Student: The binder covers a strand and a nearby helix on an invasion associated locus B family protein from Enterobacteriaceae.

The target sequence is: MKRLLAAAALICLSSGFQAQAVLPDGADAVVLQERYGNWMVVCQENTDTAGTVCSALQVQTRAGARVLSAQLSGDPETSLTGTLTLPFGLALTEGISLSADEKPLQALKFSTCLPEGCVVPVQWDKEQVKILMNAGKWTLTGKNSGVSAEKIELQLPVNGLDKALQRIQFLKNTPPSS

The starting minibinder is: MKDELPKYLKAPLNPNGEYEILYEEENTLIALARDGDELYKITIKREPAPSNPKRKFYEVEVEEIPIQ

Modelled complex:
Amino acid sequence: MKRLLAAAALICLSSGFQAQAVLPDGADAVVLQERYGNWMVVCQENTDTAGTVCSALQVQTRAGARVLSAQLSGDPETSLTGTLTLPFGLALTEGISLSADEKPLQALKFSTCLPEGCVVPVQWDKEQVKILMNAGKWTLTGKNSGVSAEKIELQLPVNGLDKALQRIQFLKNTPPSS
Amino acid sequence: MKDELPKYLKAPLNPNGEYEILYEEENTLIALARDGDELYKITIKREPAPSNPKRKFYEVEVEEIPIQ
């Protein structure tokens, strides 16, 4: 069986002005996409209630297939929450180790697998956010499924996340509208 | 295009009121914005929303430019 996830690969979306193929439910309600380095602010509006929700999103693709994503929201001065979506083929019972640069930070557990990948929910308090935001990259370490249990490392560059999160806080008070 | 931008696009492009328009047409704006010691190139493209052409969809790229 060939592994599609044998090496950590960072694929930046360099197209800049193209709409992302991975939009949440209500893709016709997306009113704003802003790219800040490796992160993108995506805002959706419910046209019935005029409510607006924004989040910071990073999606990594390889050969047109999504291999890693992170969707985060919250106020970095208090806490962040979100989901990491990891590729199939990982040993789910082993969980995932999260490191900020070279510093181990947290052991994470898988919640479920969806058609787009296996979900790892995250919730970070203010002190964890400080460590994560001061890093250049986050490393997610898991094990490949199967007898050998080969170690798999995936990386999320942090550049742009601080600006994206600041922007999201601003947009809570000045929501996007059409 | 600049005068037609919604408030949420004006403030983050120019939080201190300091920016220079490099290129402007009906649906594209490119500007340089300074925030303290940081310089940014901001590109805004405006499109009709895919499912509702009366609504606007904005794509923004904010690129930090190194200062020499």

How do they meet?

Tutor: The binder's fourth strand forms backbone hydrogen bonds with target Q33 and R35, while its first helix lies against target L32 and R167. Every structure and verdict on binding here comes from computation, not measurement. Each mutant is made from the best design so far and compared with it.

Student: What does A to L at position 49 do? That binder loop alanine has no lasting contact with the target.

Tutor: It is predicted to be helpful and is carried forward. Leucine grazes target D28 and V30, and the pose shifts. Its longer side chain may help the loop reach the target.

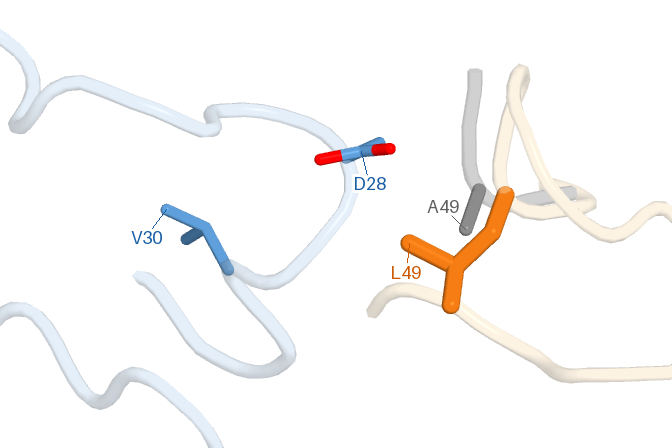
A to L at position 49, with the old side chain gray, the new one orange, and target D28 and V30 blue. Each close-up shows one of several predicted models, with close polar atoms joined by dashes; the text follows the consensus of the predictions, so the two can differ.

Student: And V to Y at position 62? This fourth-strand valine pairs with the backbone of target R35 and rests against Y36.

Tutor: Predicted binding is far weaker, so valine stays. No reliable pose emerges; perhaps the ring is too bulky to let the strands pair.

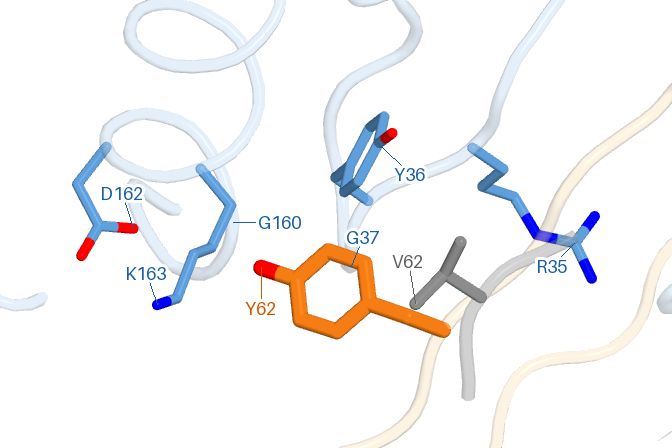
V to Y at position 62, with target R35, Y36 and K163.

Student: Next door, glutamate touches target F17 and forms a salt bridge with R35. What about E to D at position 61?

Tutor: It scores about level and is not adopted. The pose shifts, but the shorter aspartate still makes the salt bridge.

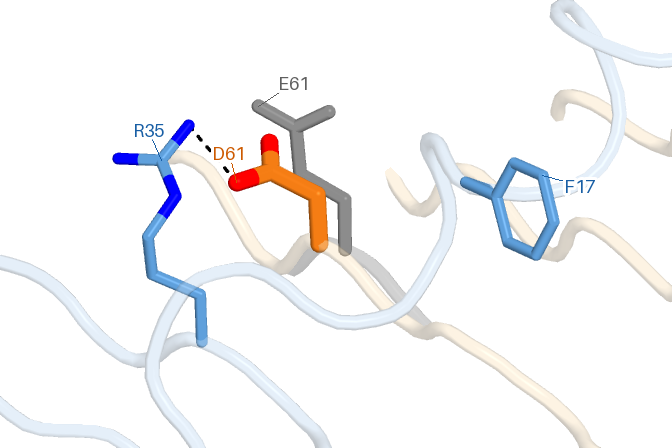
E to D at position 61, with target F17 and R35.

Student: In the binder's first helix, leucine brushes target L32, E34 and R167. How does L to W at position 9 fare?

Tutor: It scores far below the best design so far, with no dependable pose. Leucine stays. Despite its light contacts, it may occupy a space too tight for tryptophan.

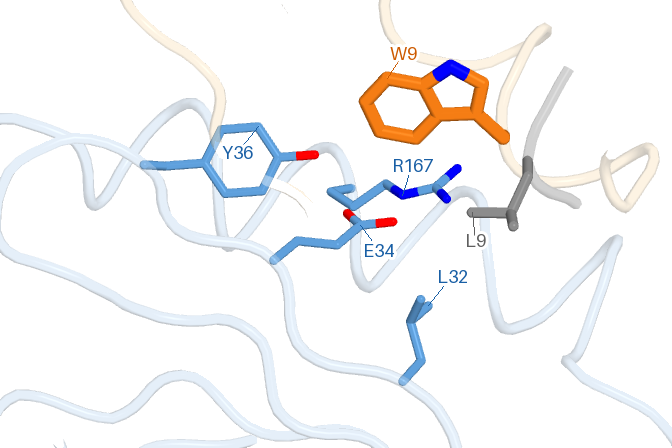
L to W at position 9, overlaid on the earlier pose, with target L32, E34, Y36 and R167.

Student: What about P to L at position 12, where proline lies against target R167?

Tutor: Predicted binding is much stronger, and the substitution is kept. Leucine touches the same arginine, so the contacts don't explain the gain. Proline lacks a backbone amide hydrogen, and replacing it may steady the first helix.

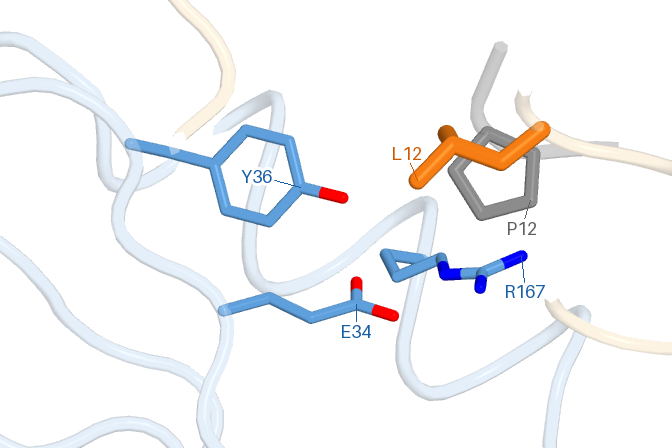
P to L at position 12, with target E34, Y36 and R167.

Student: And K to Y at position 45? This third-strand lysine has no regular partner on the target.

Tutor: That is predicted to be harmless but brings no gain, so lysine remains. Tyrosine only skims target A6, probably too lightly to matter.

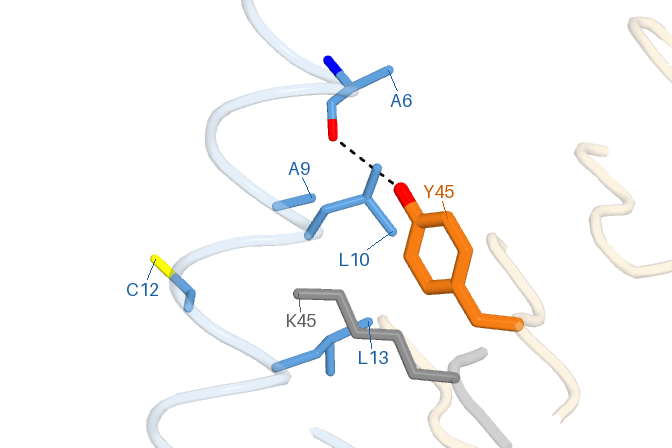
K to Y at position 45, with target A6, A9 and L10.

Student: Binder Y8 lies against target L32, L171, T174 and P176, with a backbone hydrogen bond to R167. What follows from Y to R at position 8?

Tutor: Predicted binding hardly changes, and tyrosine stays. In a shifted pose, arginine retains the contacts with target R167, L171 and P176, adding a salt bridge to E45 and a hydrogen bond to T52. Binder K7 loses touch with target T174. The polar gains may offset the lost packing.

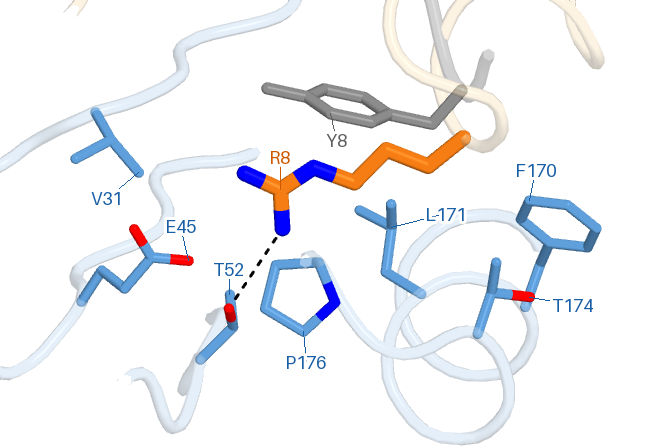
Y to R at position 8, with target E45, T52, L171 and P176.

Student: What about E to V at position 61, replacing the glutamate that pairs with target R35?

Tutor: It scores about the same and is set aside. Valine only grazes that arginine. Since glutamate, aspartate and valine fare alike, the salt bridge seems dispensable.

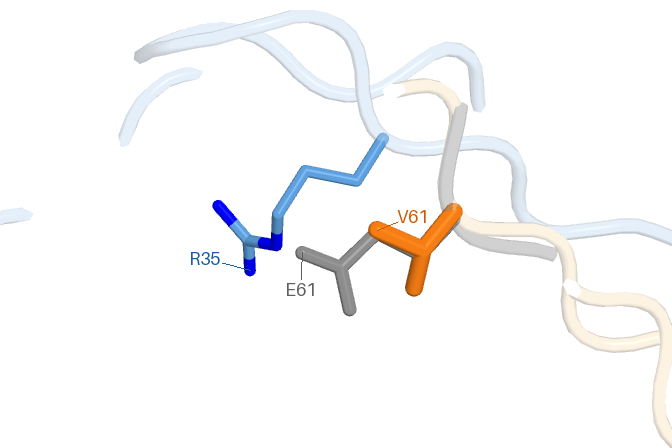
E to V at position 61, with target R35.

Student: And E to D at position 25, a first-strand site with no persistent target contact?

Tutor: The prediction is essentially unchanged, so glutamate remains. Aspartate keeps the charge and finds no partner either.

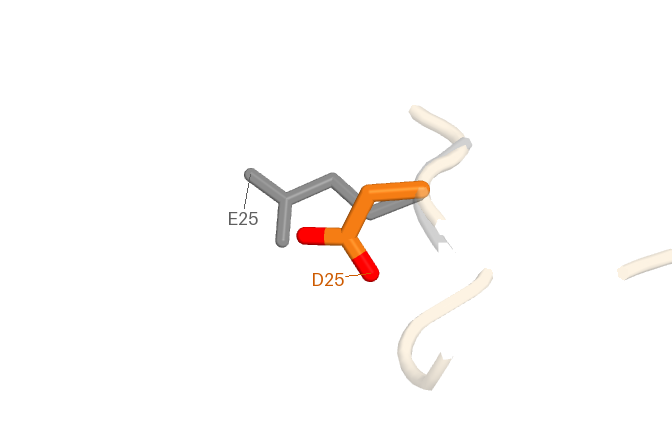
E to D at position 25, with the old binder overlaid on the new pose.

Student: How does E to M at position 47 do? This third-strand glutamate also lacks a stable target contact.

Tutor: It is predicted to be neutral and is not kept. Methionine doesn't engage the target, so its hydrophobic surface presumably goes unused.

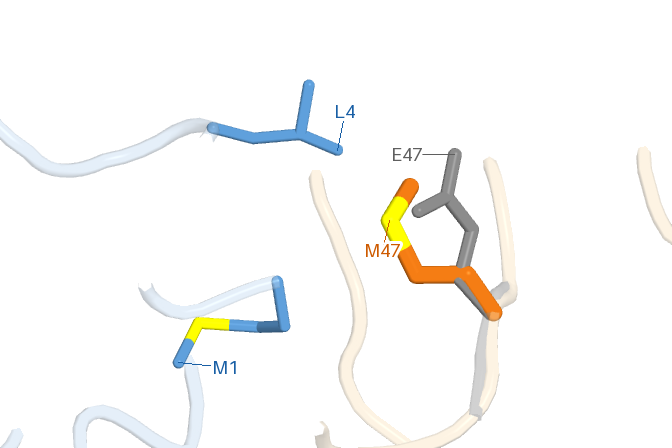
E to M at position 47, with the old binder overlaid on the new pose beside target M1 and L4.

Student: What about K to L at position 45, replacing that unengaged lysine?

Tutor: It roughly ties with the best design so far, which stands. Leucine settles against target F17, but neither it nor tyrosine helps here, suggesting a peripheral site.

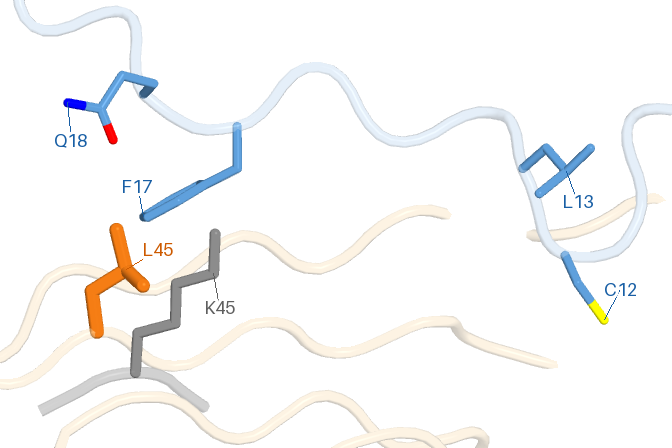
K to L at position 45, with target C12, L13, F17 and Q18.

Student: In a binder loop, arginine forms a salt bridge with target E45. What does R to Q at position 55 do?

Tutor: It is predicted to be harmful, so arginine stays. Glutamine makes a hydrogen bond to target E45 instead, and binder K7 loses its contact with target T174. A neutral amide probably cannot match the charge attraction.

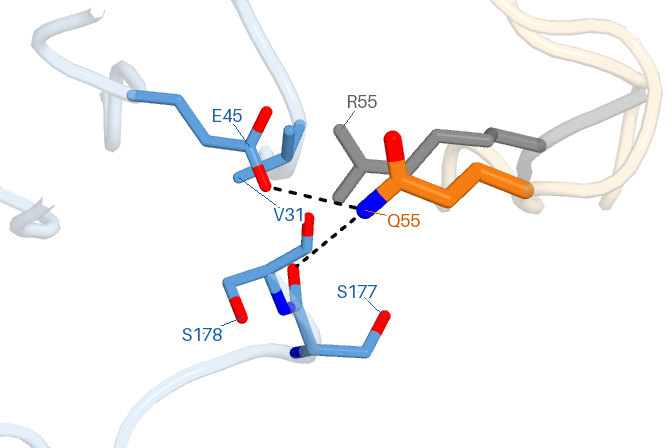
R to Q at position 55, with target V31, E45, S177 and S178.

Student: And V to Y at position 60? This valine makes backbone hydrogen bonds with target Q33 and R35 and leans on E34.

Tutor: The mutant scores far below the best design so far and is dropped. It cannot be placed on the target with confidence. As at position 62, a large ring may crowd the paired strands.

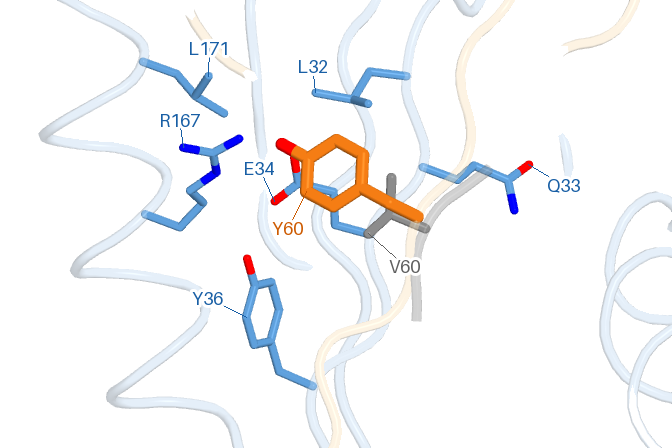
V to Y at position 60, overlaid on the earlier pose, with target L32, Q33, E34 and R167.

Student: What about K to Y at position 56, where a fourth-strand lysine just brushes target V31?

Tutor: This scores above the best design so far and takes its place. Tyrosine also only brushes that valine, so contacts leave the gain unexplained. Its preference for strands might support the local backbone.

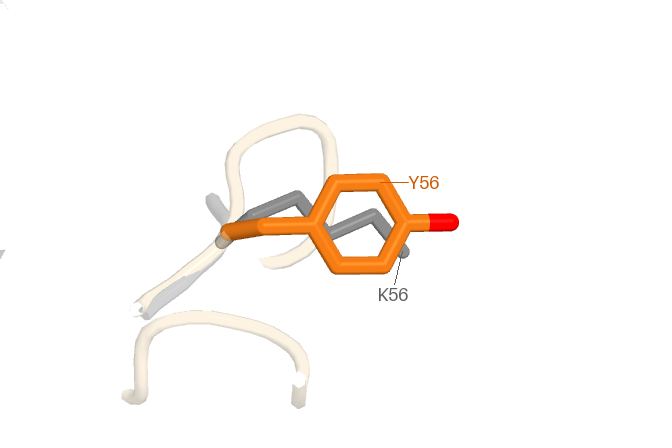
K to Y at position 56 of the binder.

Student: On this background, what does E to D at position 25 do? The glutamate still has no target partner.

Tutor: Again predicted binding holds level, and the substitution is left out. Aspartate makes no lasting contact either.

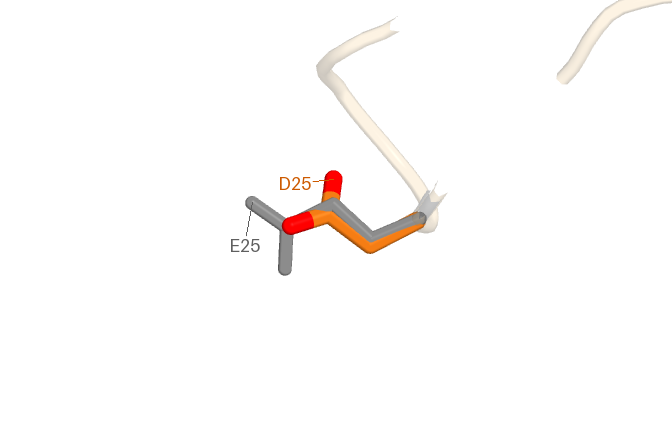
E to D at position 25, with the earlier binder superimposed on the new pose.

Student: And E to D at position 18, another first-strand site that doesn't engage the target?

Tutor: It is predicted to be harmless, without benefit, so glutamate stays. The shorter acid likewise appears to play no part in the interface.

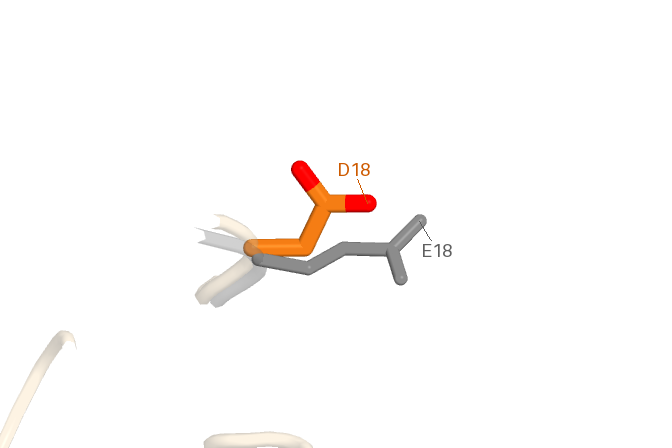
E to D at position 18 of the binder.

Student: What about L to D at position 9, replacing the leucine that lightly touches target L32, E34 and R167?

Tutor: Predicted binding is much weaker, and leucine is retained. No trustworthy pose appears. With tryptophan also faring badly, the site seems to need both moderate size and hydrophobic character, possibly for the binder's own fold.

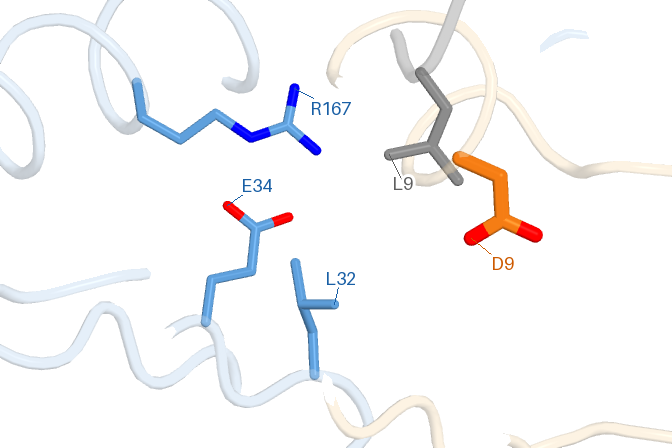
L to D at position 9, with target L32, E34 and R167.

Student: Which design comes out best overall?

Tutor: It combines A to L at position 49, P to L at position 12 and K to Y at position 56. It scores far above the start, and its interface is predicted with confidence.

Its sequence is: MKDELPKYLKALLNPNGEYEILYEEENTLIALARDGDELYKITIKREPLPSNPKRYFYEVEVEEIPIQ

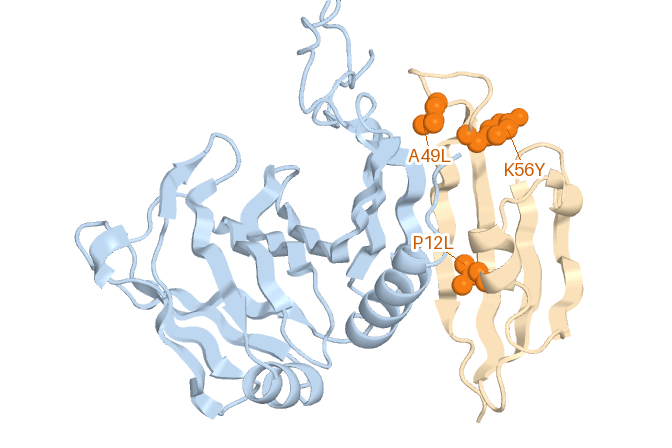
The final complex, with the target pale blue, the binder pale orange, and side chains that differ from the start as orange spheres.

Student: What does this target want from a binder?

Tutor: The predictions favor a strand that pairs with target V31, Q33 and R35, here through binder Y58, V60 and V62. Compact valines suit positions 60 and 62, and tyrosine outperforms lysine at 56. Binder F57 covers target V30 through Q33, though no mutant tests it.

In the binder's helix, they favor leucine at 9 and 12, while position 8 accepts tyrosine or arginine. In its loops, they favor leucine at 49, which ends up against target V31, and arginine at 55, opposite target E45. Binder A11 meets target F170, and binder E38 and Y40 make polar contacts with target K163, all untested.

The substitutions at 18, 25, 45, 47 and 61 make little difference. The predictions argue against bulky rings at 60 or 62, a very large or acidic side chain at 9, proline at 12, and removing the positive charge at 55.